The surface that the minibinder covered on its target, a nucleotidyltransferase domain protein from unclassified Planctomycetota, combined a helix rich in aromatic residues, a cluster of aspartates in and around the strands, and several neighboring loops.

Target sequence: MTHIIEQNKQKLIDICRKYHVNTLDVFGSAATGEFDEHTSDIDLLVEFDSSVGANRFDNYFALLEELKSLFQRPVDLVEPGGLRNPYFIDSVNDTRRTIYAAS

Starting binder, 90 residues: SLKEEILRFIRELIERIYRSPNPRFDHYLIELEDMREEIEDIEDEDDDEVRDYYRKKLKRLKQMAKEIEERERRYRRRRRRRRRRRRRRR

Co-folded model of the target and the binder:
Amino acid sequence: MTHIIEQNKQKLIDICRKYHVNTLDVFGSAATGEFDEHTSDIDLLVEFDSSVGANRFDNYFALLEELKSLFQRPVDLVEPGGLRNPYFIDSVNDTRRTIYAAS
Amino acid sequence: SLKEEILRFIRELIERIYRSPNPRFDHYLIELEDMREEIEDIEDEDDDEVRDYYRKKLKRLKQMAKEIEERERRYRRRRRRRRRRRRRRR
Repeated sequence: MTHIIEQNKQKLIDICRKYHVNTLDVFGSAATGEFDEHTSDIDLLVEFDSSVGANRFDNYFALLEELKSLFQRPVDLVEPGGLRNPYFIDSVNDTRRTIYAAS
Repeated sequence: SLKEEILRFIRELIERIYRSPNPRFDHYLIELEDMREEIEDIEDEDDDEVRDYYRKKLKRLKQMAKEIEERERRYRRRRRRRRRRRRRRR
């Protein structure tokens, strides 16, 4: 787990609860140890609790803005539903590490 | 009309995502399709609540478009860096 995530862990938990996140994983450079604290984007995979329903679109963008503010850098926030590229799906699944789970 | 403007914006974003080589946007397609279906069912465009709903959705569509642009730039940079590393190896 990268330093920037560990430093902000409690705030991250609070944000995830606020926005009804079921799981949040890191993938890419933050997961593989290639992360540069000054230049790297943070790649995150989010699954929302099913109760979010019709508000998921607004919930996603509100969460995205809070994560950008928390980490003070670009955040790629990706939902696993709807992904189509098998090489990308495999890469995400191979590198993903869960950093928040609701239960 | 504002409804027609939003529906055109949704169509343009869907087409853009299909044309893009960057797979990180694909998850937006579900949200765009759901929003299109919801908006197509709305009949009364003069209602204040409908106008507020449209403004909110248009704001989010513009935000999505901005995210696509930013992620496209980052994706192209990452690919250029990988090609330079491969050319320097023996």

The target helix presented F57, Y60 and F61 among the charged R56, D58, E65 and K68, and was met by binder helices 2 and 3. Target D41, D43 and D76 formed an acidic patch that paired with binder arginines, while the target segment from G82 to F88 met the region around the binder's first loop. All structures and effects described here were calculated, and none was measured. Each mutant was made from the current lead, initially the starting design, and compared with it. Residues below belong to the binder unless assigned to the target.

R71K was computed to be strongly unfavorable. In helix 3, R71 had rested against target D76 and formed a salt bridge with it, whereas the lysine mutant could not be placed reliably. Since the charge was conserved, the reach or hydrogen-bonding geometry of arginine probably mattered.

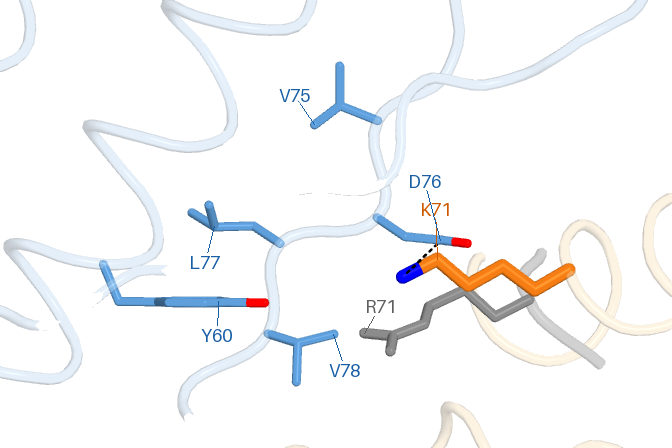
R71K, with the old side chain in gray, the new one in orange, and target Y60, D76 and L77 among the residues in blue. Each close-up shows one of several predicted models, with close polar atoms joined by dashes; only those that persist from model to model count as bonds in the text.

With I30A, computed binding went down sharply. The helix 2 isoleucine had lain against target G82, and without it no dependable binding mode emerged. Glycine leaves the backbone exposed, and alanine may have been too short to cover it.

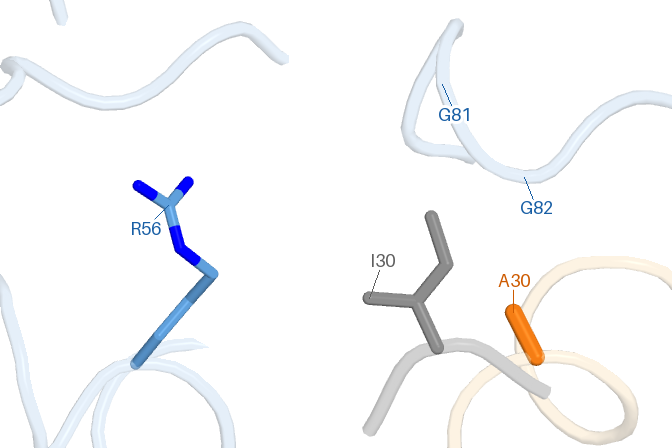
I30A beside target R56, G81 and G82.

E70K was heavily disfavored by the calculation. E70 of helix 3 had only grazed target K68, yet the mutant's placement became uncertain. Repulsion between the lysines is plausible, but so marginal a contact does not explain the size of the loss.

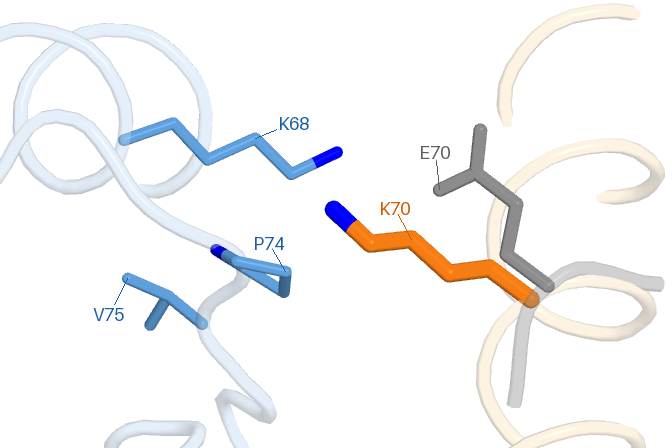
E70K, overlaid on the earlier pose, near target K68, P74 and V75.

The modelled interface deteriorated severely with R78E. The helix 3 arginine had formed a salt bridge with target D41, and the mutant had no well-defined pose. A carboxylate here was presumably repelled by the acidic patch.

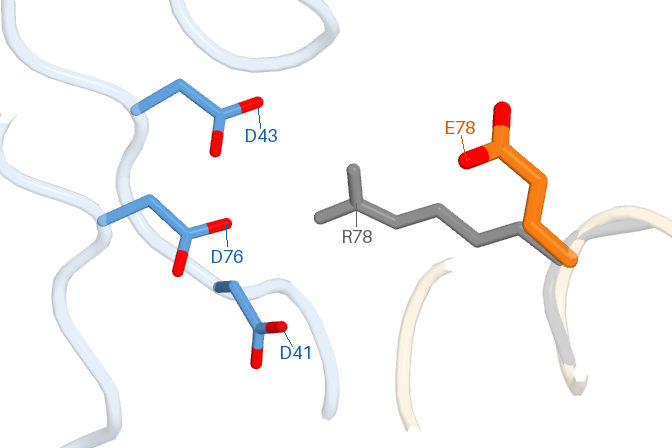
R78E, overlaid on the earlier pose, near target D41, D43 and D76.

R71Y lowered computed binding greatly. Tyrosine could not reproduce the salt bridge to target D76, and the position of the binder was left unresolved. Together with R71K, this suggested a need for both the charge and the shape of arginine.

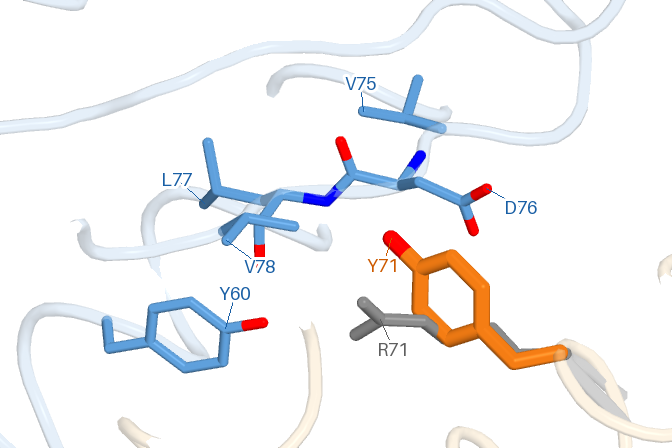
R71Y, overlaid on the earlier pose, near target Y60, D76 and L77.

The calculation strongly disfavored P23L. This loop proline had sat against target N85 and F88, and no trustworthy complex was obtained with leucine. Proline restricts the backbone and may have held the loop, including the adjacent R24, in a suitable shape.

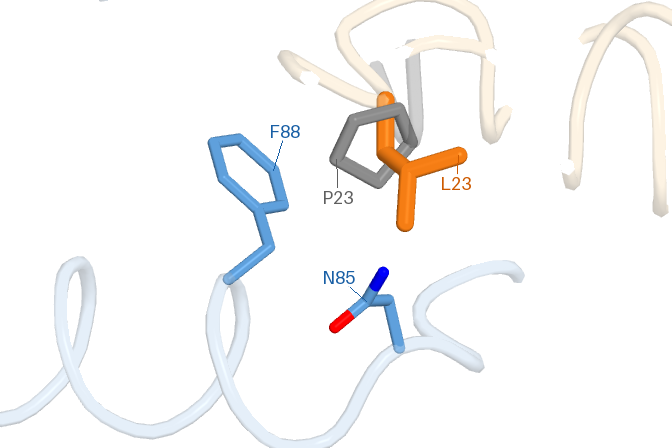
P23L beside target N85 and F88.

E31F was computed to be favorable, and the mutant became the current lead. In helix 2, E31 had paired with target R56 and touched target F57, but lay close to the like-charged target E79. Phenylalanine packed against target R56, F57 and Y60, while R24 gained packing with target D76 and V78. Aromatic contact and relief of repulsion apparently outweighed the lost salt bridge.

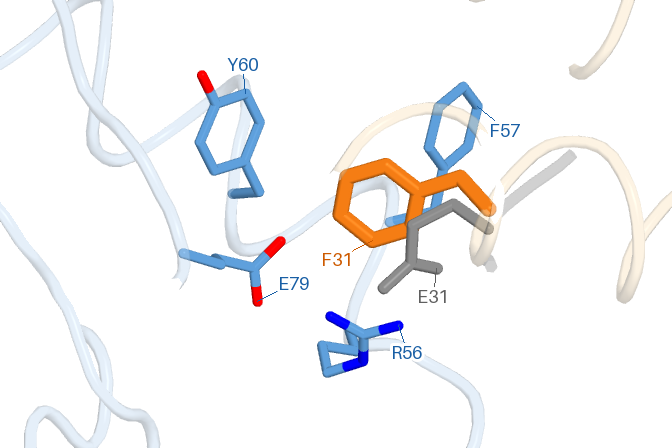
E31F among target R56, F57, Y60 and E79.

Computed binding went down with H27N/R74Y. H27 had nestled among target Y60, V78 and E79, with hydrogen bonds to that glutamate and the target L77 backbone, but asparagine scarcely reached them. Y74 exchanged a salt bridge to target D41 for hydrogen bonds to the backbone of target T39 and D41. Either substitution could have been responsible.

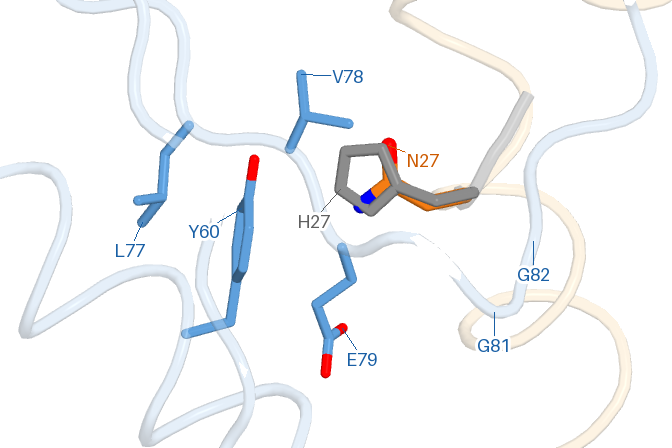
H27N among target Y60, L77, V78 and E79.

R85H left computed binding essentially unchanged and was not retained. Neither side chain, near the end of helix 3, made a persistent contact with the target in this comparison.

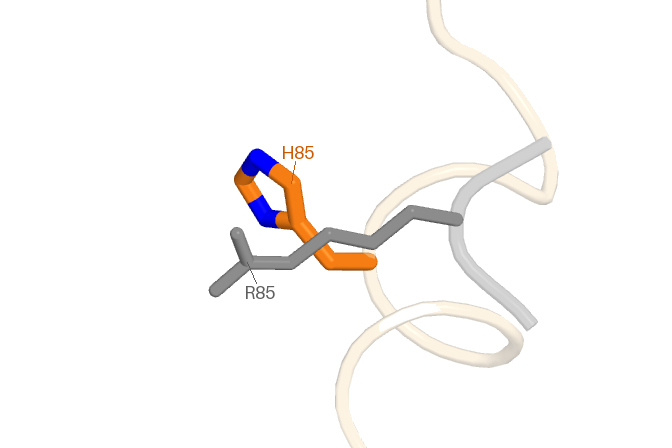
R85H, with the old binder overlaid on the new pose and no target residue near enough to draw.

M35D was neutral in the calculation, so the current lead stood. Aspartate touched target F57 as methionine had, L61 gained contact with the same ring, and P23 lost contact with target N85. A hydrophobic side chain seemed dispensable at this helix 2 position.

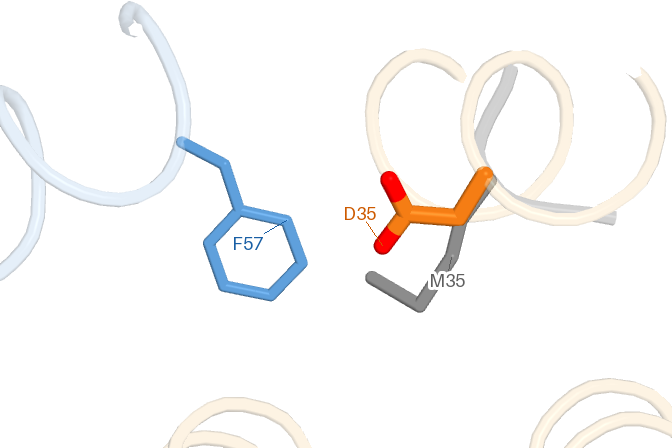
M35D beside target F57.

With R60Q the modelled interface improved, and the substitution was carried forward. The helix 3 arginine had lain across target F57, D58 and F61, forming a salt bridge with the aspartate. Glutamine stayed against target F57 and hydrogen-bonded to target D58, which gained K56 as a salt-bridge partner. This arrangement may have more than compensated for losses elsewhere, including a hydrogen bond from Q63 to target E65.

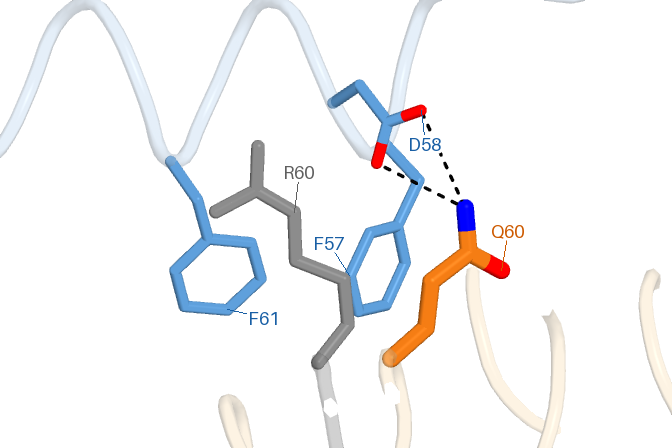
R60Q beside target F57, D58 and F61.

I14E/Y28F was favored by the calculation, and both substitutions entered the current lead. Position 14, in helix 1, had no lasting target contact before or after. In helix 2, F28 gave up the hydrogen bond to target Y60 but remained against target Y60 and F61. A purely nonpolar ring may suit that patch, although neither substitution was tested alone.

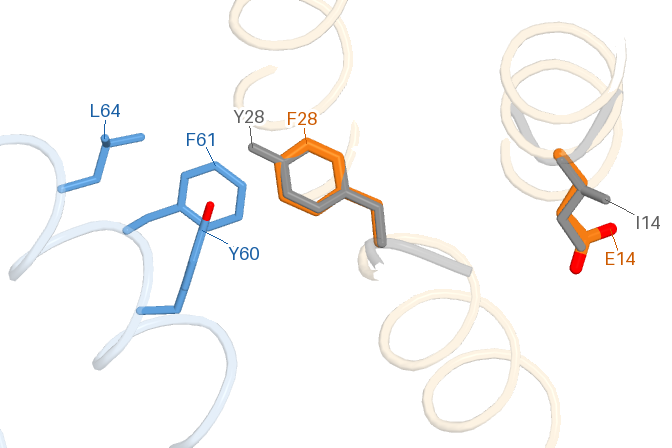
I14E/Y28F, shown with target Y60, F61 and L64.

D34E made no appreciable difference to computed binding and was not kept. The longer side chain formed a salt bridge with target R56, where aspartate had made no regular contact. Exposed ion pairs often barely repay their cost in desolvation and flexibility, which may have applied here.

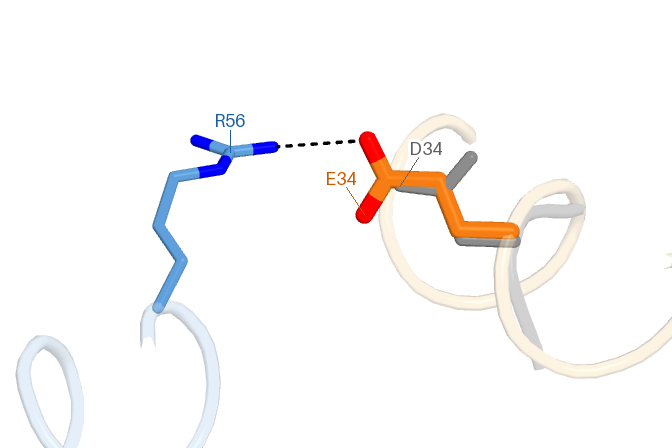
D34E beside target R56.

R74V was computed to be unfavorable. Valine preserved the contact with target P74 but lost the salt bridges to target D41 and D76, and H27 lost its hydrogen bond to target Y60. Packing alone appeared insufficient where helix 3 faced the acidic patch.

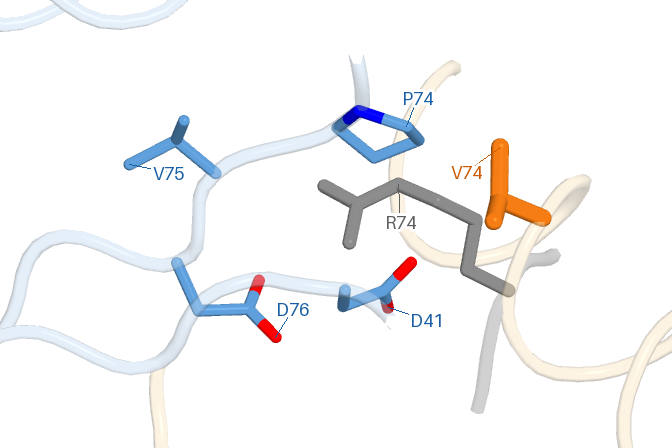
R74V near target D41, P74 and D76.

The modelled interface deteriorated with D26G/F28Y. D26 had touched target L83 and held target R84 through a salt bridge and a hydrogen bond to its backbone, whereas glycine merely brushed target G82. Y28 regained its hydrogen bond to target Y60. The lost anchor or a more flexible helix 2 could account for the result, but the tyrosine may also have contributed.

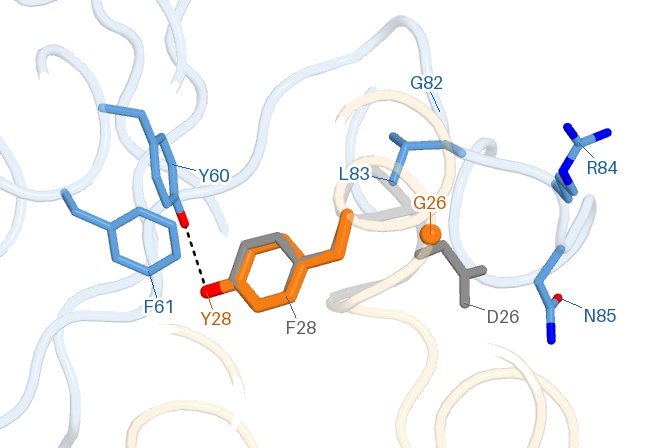
D26G/F28Y with target Y60, F61, G82, L83 and R84.

For R24A/F28L, computed binding went down. A24 still touched target F88 but lacked the salt bridges to target D43 and D76, while L28 reached target Y60 and no longer target F61. Y18 and D26 also lost interactions with target R84. The cost could not be divided between the two substitutions.

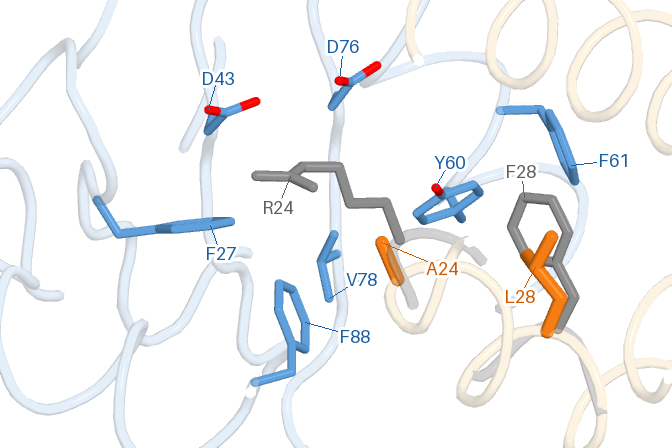
R24A/F28L with target D43, Y60, F61, D76 and F88.

Q60F was disfavored by the calculation. The ring lay against target F57 and D58 but could not replace the hydrogen bond from glutamine to the aspartate. Covering a carboxylate with a nonpolar group was probably costly.

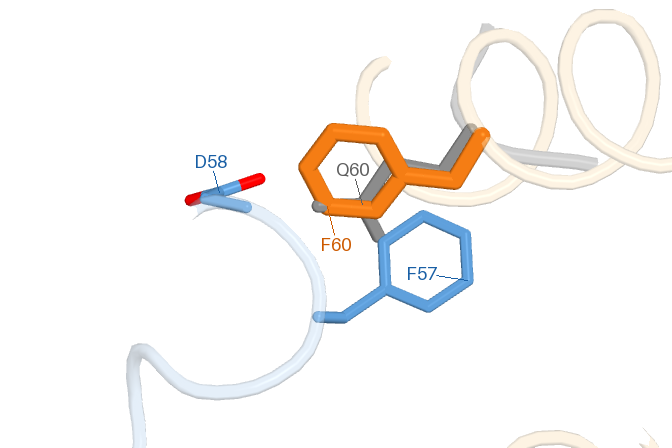
Q60F beside target F57 and D58.

Q60I sent computed binding down steeply. Isoleucine contacted target F57, D58 and F61, yet the aspartate lost both its hydrogen bond from Q60 and its salt bridge with K56. M64 also parted from target F57, and H27 no longer hydrogen-bonded to target Y60. This wider disruption may explain why isoleucine fared worse than phenylalanine.

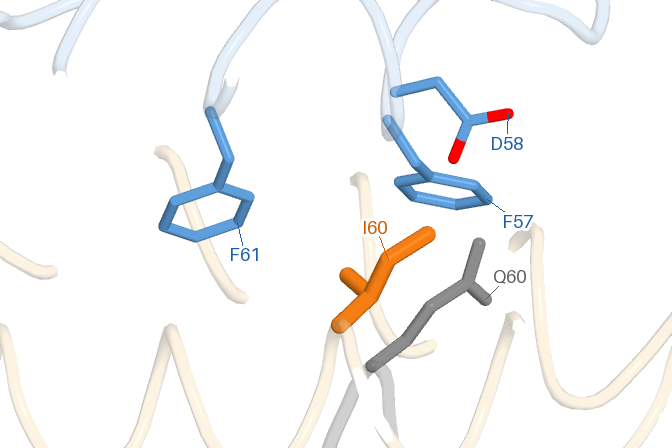
Q60I beside target F57, D58 and F61.

Y18H/E67D was computed to be unfavorable. In helix 1, H18 replaced packing against target R84 with a hydrogen bond. The shorter D67 of helix 3 kept contact with target F61 and escaped nearby like charges, but lost packing with target L64 and the salt bridge to target K68. E70 also lost its pairing with that lysine. These losses may have dominated, although the substitutions were not separated.

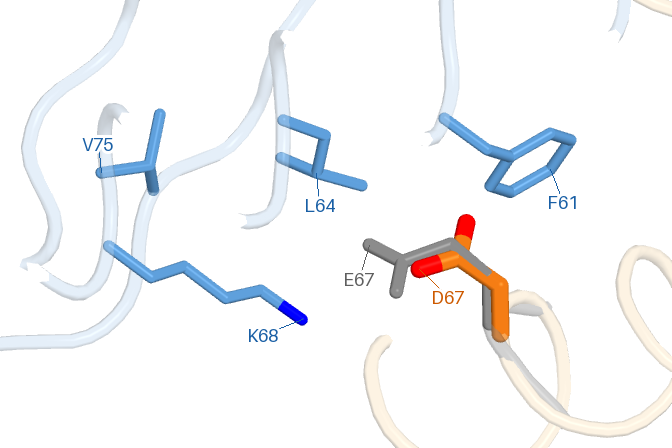
E67D near target F61, L64, K68 and V75.

The best design overall was I14E/Y28F/E31F/R60Q, and its computed binding was far better than that of the starting design.

Final sequence: SLKEEILRFIRELEERIYRSPNPRFDHFLIFLEDMREEIEDIEDEDDDEVRDYYRKKLKQLKQMAKEIEERERRYRRRRRRRRRRRRRRR

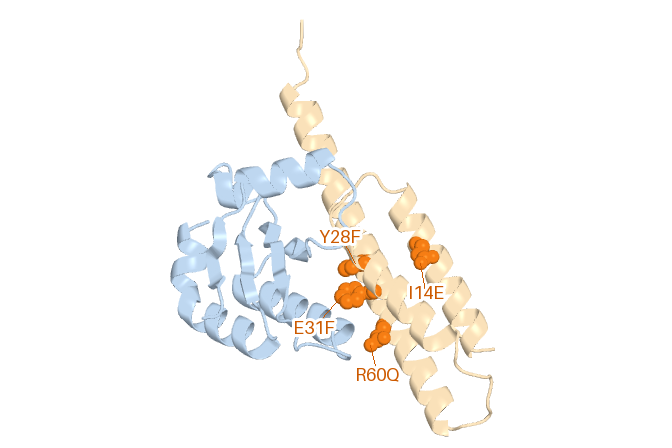
The final complex, with the target in pale blue, the binder in pale orange and the side chains that differ from the start as orange spheres.

Taken together, the predictions favored a binder that matched each part of this surface in its own way. Against target F57, Y60 and F61, they preferred phenylalanine to glutamate at position 31. They also supported phenylalanine at 28, although its benefit was seen only together with I14E. Position 60 faced the same helix but also target D58, and was best served by glutamine, a neutral hydrogen-bond donor, with K56 supplying the charge. The acidic patch of target D41, D43 and D76 called for arginines at 71, 74 and 78, and probably at 24. Along the target segment from G82 to F88, the calculation favored proline at 23 and the bulk of isoleucine at 30. Double mutants gave less direct support for keeping Y18 and D26 at target R84, H27 between target Y60 and E79, and E67 at target K68.

The predictions argued against shortening, neutralizing or reversing the positive side chains at the acidic patch, placing lysine at 70 beside target K68, or putting a hydrophobic residue at 60. They were indifferent to the substitutions tried at 34, 35 and 85, even where one added a salt bridge.